The binder covers an exposed strand edge of a bacterial HK97 gp10 family phage protein, along with the largely hydrophobic faces of neighbouring helices and loops.

Target sequence: MSEFKIDIDGDEEIKALLDDLSKPFFLQPAMNRIGARIRTMMAKYPPPPPNSRYRRTGRLGRAWTHEVKAGLFSIETIVGNNTPYAPDVQGAGTQAVIHVGRWQTDEEVLRQSAEFIGDEIEEEIEKKLRE

Starting binder, a 78-residue minibinder: MRFRAPPGVRLVSVFPFELIIRYRYRDRRGEERERVYEQYLFIVLLRGADGSRSPVVLRVPPEEAEELAEELERLLRR

The two are predicted to dock like this:
Amino acid sequence: MSEFKIDIDGDEEIKALLDDLSKPFFLQPAMNRIGARIRTMMAKYPPPPPNSRYRRTGRLGRAWTHEVKAGLFSIETIVGNNTPYAPDVQGAGTQAVIHVGRWQTDEEVLRQSAEFIGDEIEEEIEKKLRE
Amino acid sequence: MRFRAPPGVRLVSVFPFELIIRYRYRDRRGEERERVYEQYLFIVLLRGADGSRSPVVLRVPPEEAEELAEELERLLRR
């Protein structure tokens, strides 16, 4: 991604703001809240089937994690689960048929989070510009 | 997508970023598996006729980012 920044003529405070906006680090708090929200949604269990004798252990839901990493021109939130069967339960391209329609997939949760993601990003930018 | 500035408003800065949501799994064989969802964020600073500054935040999927970036660059150079 090329840099499109043109310096606005002004005082030192404006130049510092433009420098801050040229780097994704100020978005870290928003990306952390986004990761936490997605993590929480991924951890939700559907209602158990009627008459099921299977007892849920909670292992899958407790295994969700999130973290944020900022690069030079990018920022990411990483939502992880190391439970071996997690892709079979909630992976959009790998979900087993028995889970379809019951367990929300990673793609579905992301889609449901789209408005929240936008709102958090915009709030952080607005907050930065008020400083 | 095409960006149009409001009348009397000048585009003065553009800050592009890649936003990534990454899902990371470890499957039954112990292999890492990922699903990656990307968007491009453009923070566009505008200056109004009264000298006020205002941001416009544009988020687009990767397939739209190059066209938008080229259009924003053109508007910066006028």
């Amino acid at each position: 991604m090329s840099e499109f920044k043109i310096d606005i003529d002004g005082d030192e405070e404006i130049k510092a703001l433009l420098d801050d906006l040229s780097k994704p680090f100020f978005l870290q708090p928003a990306m952390n809240r986004i990761g936490a929200r997605i993590r929480t949604m991924m951890a939700k269990y559907p209602p158990p089937p009627p008459n099921s004798r299977y007892r849920r252990t909670g292992r899958l839901g407790r295994a969700w994690t999130h973290e944020v990493k900022a690069g030079l021109f990018s920022i990411e939130t990483i939502v992880g689960n190391n439970t071996p069967y997690a892709p079979d339960v909630q992976g959009a391209g790998t979900q087993a048929v028995i889970h379809v329609g019951r367990w929300q997939t990673d793609e579905e949760v992301l889609r449901q989070s789209a408005e929240f993601i936008g709102d958090e990003i915009e709030e952080e930018i607005e907050k930065k510009l008020r400083e | 997508m095409r960006f149009r500035a409001p009348p009397g408003v000048r585009l003065v800065s553009v800050f592009p970023f890649e936003l990534i949501i990454r899902y990371r799994y470890r499957d039954r064989r112990g292999e890492e598996r990922e699903r990656v969802y990307e968007q491009y964020l453009f923070i566009v600073l505008l200056r109004g006729a009264d000298g006020s500054r205002s941001p416009v935040v544009l988020r687009v999927p990767p397939e739209e980012a190059e066209e938008l970036a080229e259009e924003l660059e053109r508007l910066l150079r006028r």

The binder's first strand pairs with the target backbone from Phe73 to Asn81, while its second and third strands lie against target helices. All structures and binding effects here are computed, not measured. Each design is made from and compared with the best so far, called the template. Residues belong to the binder unless marked as the target's.

## Design 1: first strand

What does Ile20Tyr + Tyr25Val do?

Result: It ranks lower than the template. Tyr20 keeps the backbone pairing with target Ile75 and Thr77. Val25 still touches target Trp64 and Pro87, but loses Tyr25's contact with target Ala86 and its hydrogen bond to target Asp106. The shorter, nonpolar side chain is the likelier cause.

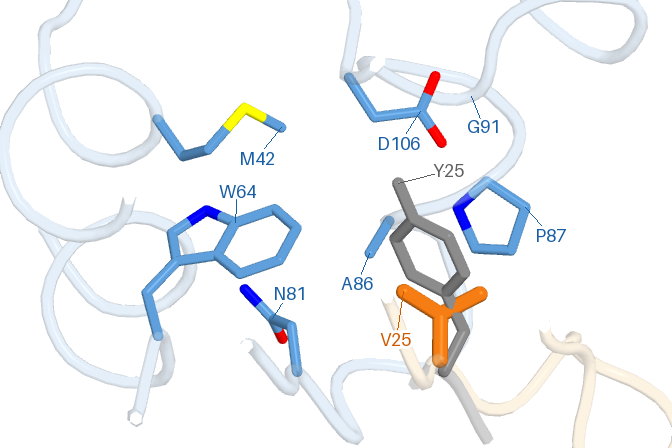
Tyr25Val near target Trp64, Pro87 and Asp106, with the old side chain gray, the new one orange and target residues blue. Each close-up shows one of several predicted models, with close polar atoms joined by dashes; the discussion ignores those that don't recur across predictions.

## Design 2: loop and second strand

How does Arg28Thr + Phe42Asn fare?

Result: It underperforms badly in silico. Arg28 lies against target Pro84 and Tyr85 and forms a salt bridge with target Asp88; short, neutral threonine keeps only Pro84. Neither residue at position 42 steadily touches the target, though losing phenylalanine could unsettle the binder's own fold.

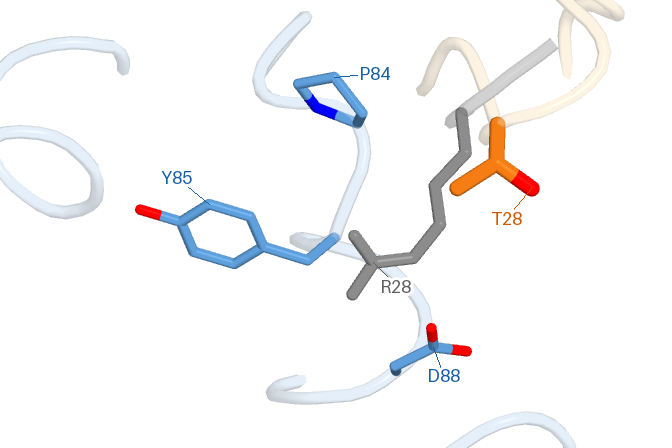
Arg28Thr beside target Pro84, Tyr85 and Asp88.

## Design 3: first and second strands

What follows from Pro16Met + Arg22His + Phe42His?

Result: Predicted binding is much weaker. Met16 loses proline's contact with target Phe4. His22 keeps the backbone pairing, but replaces the salt bridge to target Glu76 with a hydrogen bond. Phe42 is again replaced by a polar residue, so the fold may also contribute.

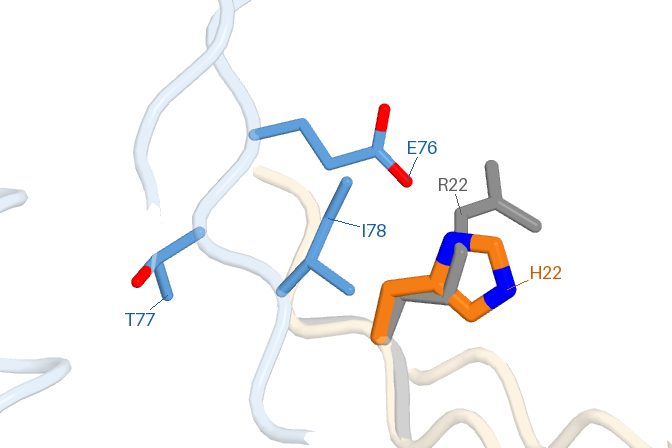
Arg22His beside target Glu76, Thr77 and Ile78.

## Design 4: a proline and two tyrosines

How does Glu18Pro + Tyr23His + Tyr37Leu compare?

Result: It ranks far lower, with no reliable bound structure. In the template, Glu18 pairs with the backbone of target Phe73 and Ile75, and proline lacks the amide hydrogen such pairing uses. Tyr23 covers target Ile38, Met42 and Val79, a greasy patch probably less suited to histidine. Tyr37 rests on target Glu107 and Leu110.

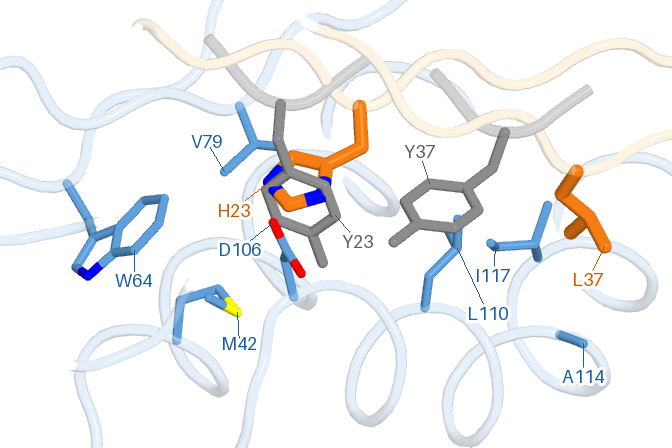
Tyr23His + Tyr37Leu near target Met42, Val79, Asp106 and Leu110.

## Design 5: an isoleucine and two arginines

What is the effect of Ile21Gly + Arg24Leu + Arg35Asn?

Result: The combination is predicted to be very harmful, and the binder cannot be placed with confidence. Glycine removes the side chain that meets target Ile38, Thr77 and Leu110. Asn35 cannot reproduce arginine's salt bridge to target Asp106. Leu24 removes a positive charge near target Lys69, but any benefit is hidden.

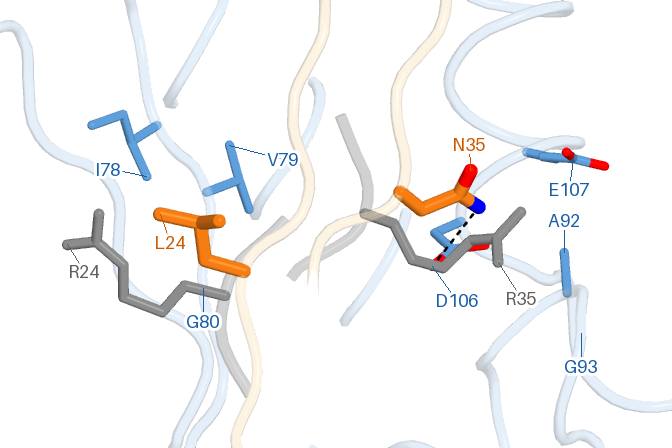
Arg24Leu + Arg35Asn near target Ile78, Ala92 and Asp106.

## Design 6: early in the first strand

What does Phe17His + Leu19Ile change?

Result: It outperforms the template in silico and replaces it. His17 keeps phenylalanine's contacts with target Ser22, Lys23 and Pro24 and adds a hydrogen bond to the backbone of target Leu21. Ile19 retains target Ile121 and gains target Met31, while Ile43 takes over target Phe26 from position 17. A polar ring plausibly suits this exposed backbone, but either substitution could drive the gain.

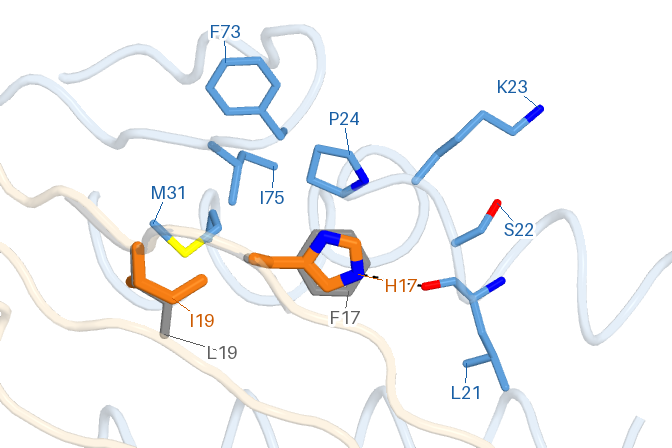
Phe17His + Leu19Ile near target Leu21, Ser22, Pro24 and Met31.

## Design 7: two charges

How does His17Arg + Arg35Glu perform?

Result: Predicted binding is far weaker. Arg17 hydrogen-bonds to the backbone of target Ser22 instead of Leu21 and loses target Lys23. Glu35 gives up both the hydrogen bond to target Ala92 and the salt bridge to target Asp106, where it probably meets charge repulsion.

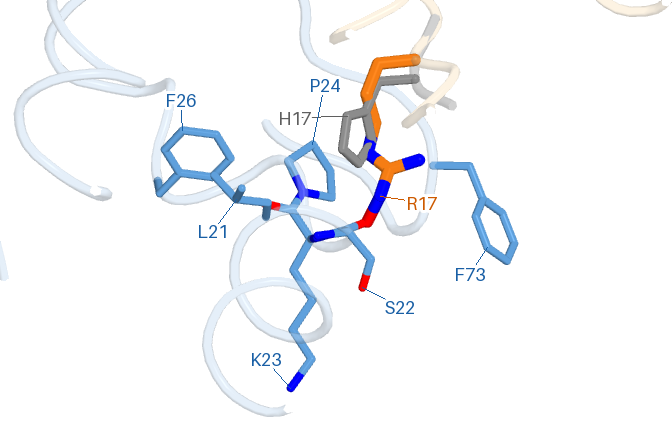
His17Arg near target Leu21, Ser22, Lys23 and Pro24.

## Design 8: second strand

What comes of Arg35Tyr + Tyr37Leu + Leu41Ile?

Result: The set is predicted to be harmless, and the template stays. Tyr35 loses the salt bridge but lies across target Asp106, Glu107 and Leu110. Leu37 only grazes target Leu110, and Ile41 loosens its hold on target Ile121. The new ring may compensate by covering the surface Tyr37 vacates.

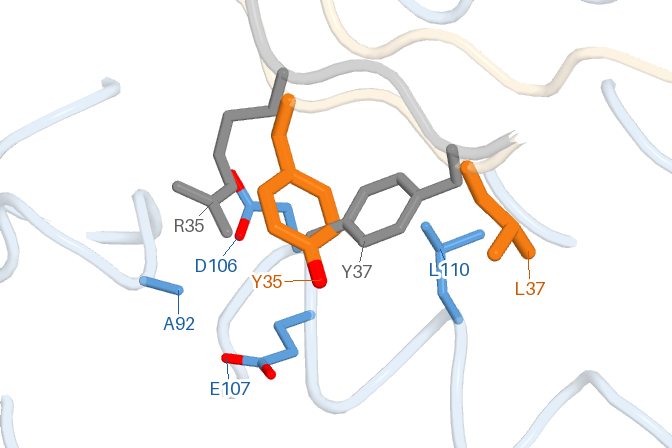
Arg35Tyr + Tyr37Leu near target Asp106, Glu107 and Leu110.

## Design 9: first and third strands

Where does Val12Gln + Arg24Ile + Val57Arg rank?

Result: It ranks lower. Position 12 has no steady target contact either way. Ile24 keeps the backbone pairing and drops the like charge near target Lys69, and Arg57 gains a salt bridge to target Glu122. These apparent gains don't explain the outcome, though Arg22, Arg35 and Leu41 all lose packing against the target.

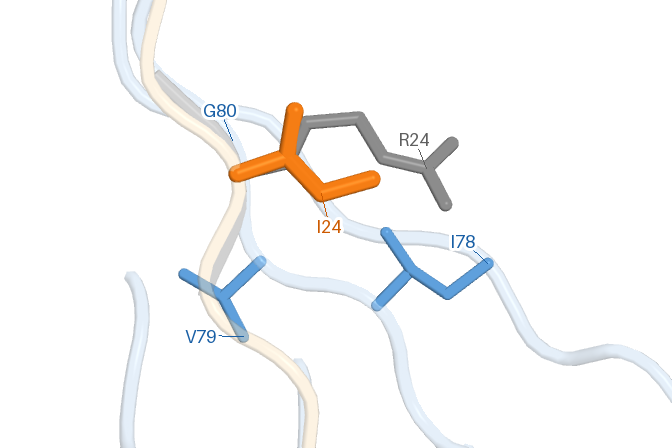
Arg24Ile beside target Ile78, Val79 and Gly80.

## Design 10: third strand and helix

What happens with Arg53Ser + Glu73Val?

Result: The ranking is essentially unchanged, so neither substitution is kept. Arg53 only brushes target Ile14, and serine loses that touch. Position 73 has no steady target contact before or after, so there is probably little to lose.

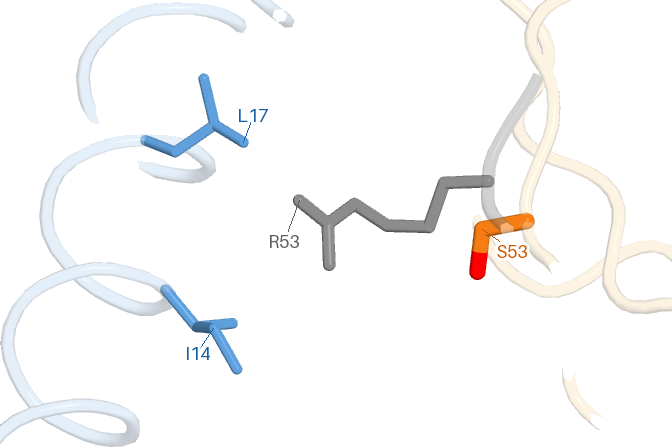
Arg53Ser near target Ile14 and Leu17.

## Design 11: three arginines

How does Arg22Tyr + Arg24Tyr + Arg26His do?

Result: It underperforms by a wide margin in silico. Backbone pairing survives and His26 still meets target Asn82, but Tyr22 loses the salt bridge to target Glu76, and Tyr24 no longer rests on target Ile78. As in design 3, the result suggests that a positive charge opposite Glu76 matters.

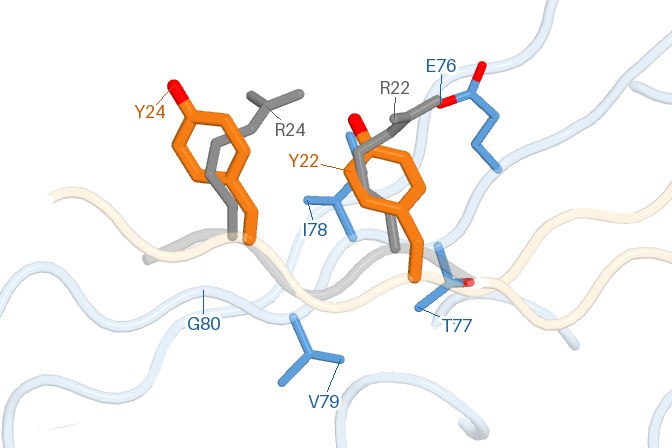
Arg22Tyr + Arg24Tyr beside target Glu76, Ile78 and Val79.

## Design 12: late in the second strand

What does Ile43Pro + Arg47Gln do?

Result: The pair is predicted to be strongly harmful. Ile43 sits against target Phe26 and Ile125, whereas proline touches only target Leu21 and may distort the strand. Position 47 stays clear of the target, making proline the likelier cause.

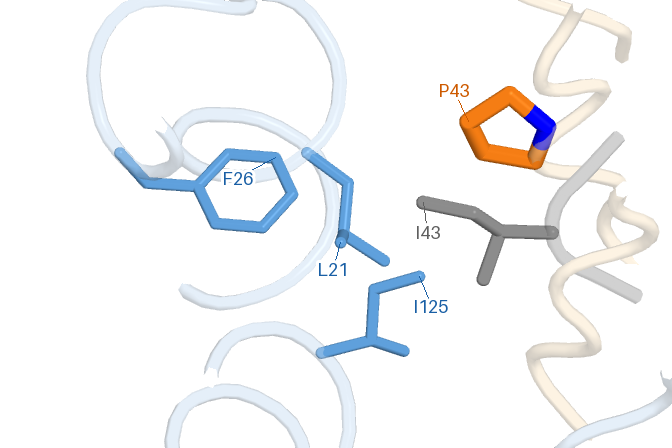
Ile43Pro near target Leu21, Phe26 and Ile125.

## Design 13: second strand and helix

How does Arg35Tyr + Glu73Leu compare?

Result: Predicted binding is about the same, and the template stays. Tyr35 again trades the salt bridge for packing on target Asp106, Glu107 and Leu110, while position 73 remains out of contact. With design 8, this suggests that a broad ring can stand in for arginine here.

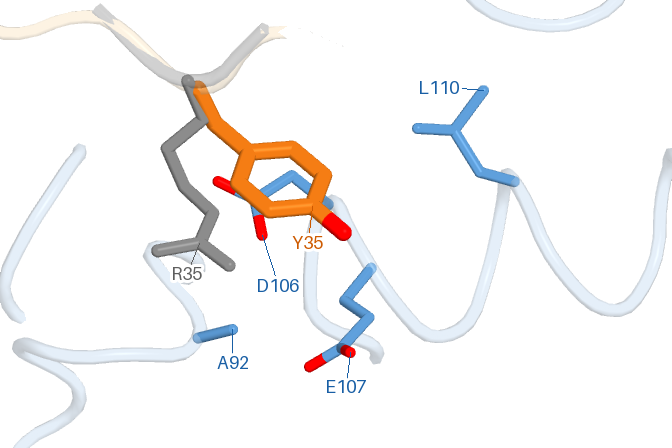
Arg35Tyr near target Ala92, Asp106, Glu107 and Leu110.

## Design 14: first strand and loop

What follows from Phe15Met + His17Thr + Arg28Gly?

Result: It ranks much lower. Met15 keeps phenylalanine's partners, target Leu18, Leu21 and Ser22. Thr17 loses the hydrogen bond to target Leu21, and Gly28 loses target Tyr85 and the salt bridge to target Asp88. These two shortened side chains are the more plausible causes.

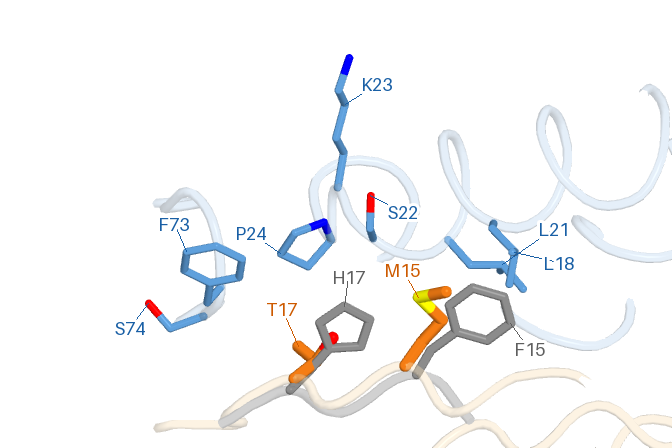
Phe15Met + His17Thr near target Leu18, Leu21, Ser22 and Pro24.

## Design 15: both outer regions of the sheet

What is the effect of Ile21Tyr + Pro55Leu + Arg59Ile?

Result: Predicted binding is stronger, and this becomes the template. Tyr21 keeps target Thr77, Leu110 and Ile117, exchanging target Ile38 for Ile34. Leu55 adds target Ile8 and Leu21 to proline's contact with Leu129, and pairs with the backbone of target Ile6. Where Arg59 only skims a target helix, Ile59 rests on target Ile121 and pairs with target Ser2.

The third strand thus joins the target's N-terminal strand. Replacing proline frees an amide hydrogen and may permit this, though no substitution is tested alone.

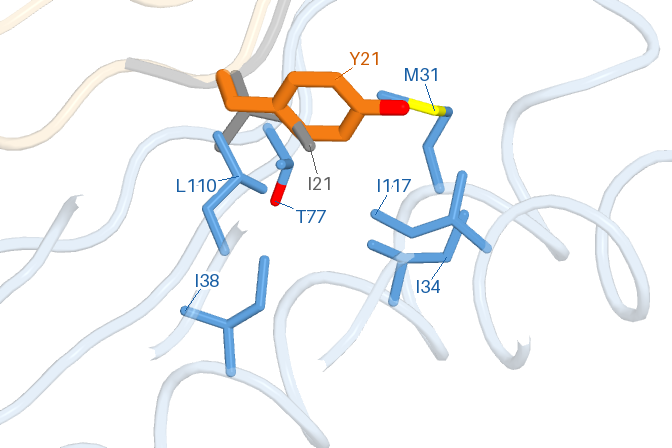
Ile21Tyr near target Ile34, Thr77, Leu110 and Ile117.

## Design 16: two tyrosine swaps and an aspartate

How does Ile20Tyr + Tyr25Lys + Ile43Asp fare?

Result: It ranks far lower and yields no trustworthy complex. Lys25 removes the ring that lies against target Trp64, Ala86 and Pro87. Asp43 would put a charge among target Leu21, Phe26 and Ile125, which is probably costly. Tyr20 preserves backbone pairing in design 1, but its own effect remains unknown.

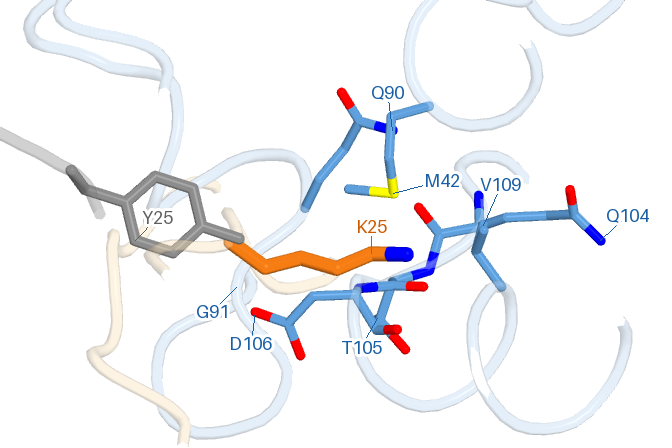
Tyr25Lys laid onto the template's pose, near target Met42, Gly91 and Asp106.

## What this target wants

The best binder is design 15, which carries Phe17His + Leu19Ile + Ile21Tyr + Pro55Leu + Arg59Ile. It outperforms the start in silico, with a confidently predicted interface.

Final sequence: MRFRAPPGVRLVSVFPHEIIYRYRYRDRRGEERERVYEQYLFIVLLRGADGSRSLVVLIVPPEEAEELAEELERLLRR

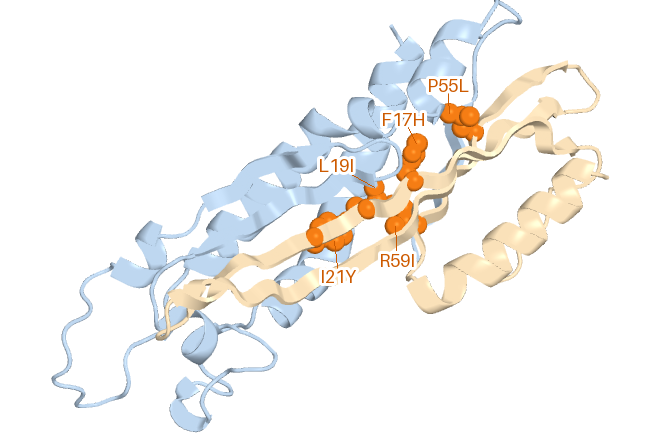
The final complex, with the target pale blue, the binder pale orange and the substituted side chains as orange spheres.

Because every design combines substitutions, preferences at single positions are inferences. The predictions favor backbone pairing on two fronts: binder positions 18 to 24 with target Phe73 to Asn81, and positions 53 to 59 with target Ser2 to Ile8.

They favor hydrophobic side chains at 19, 43, 55 and 59, and tyrosines at 21, 23 and 25 against the target's nonpolar patches. Histidine suits position 17, beside the backbone of target Leu21. Arginine is preferred at 22 and 28, opposite target Glu76 and Asp88, and either arginine or tyrosine serves at 35. No design that replaces Arg24 or Phe42 ranks as well as its template.

The predictions argue against proline in the interface strands, smaller side chains at 21, 23, 25 and 28, and negative charge at 35 or 43.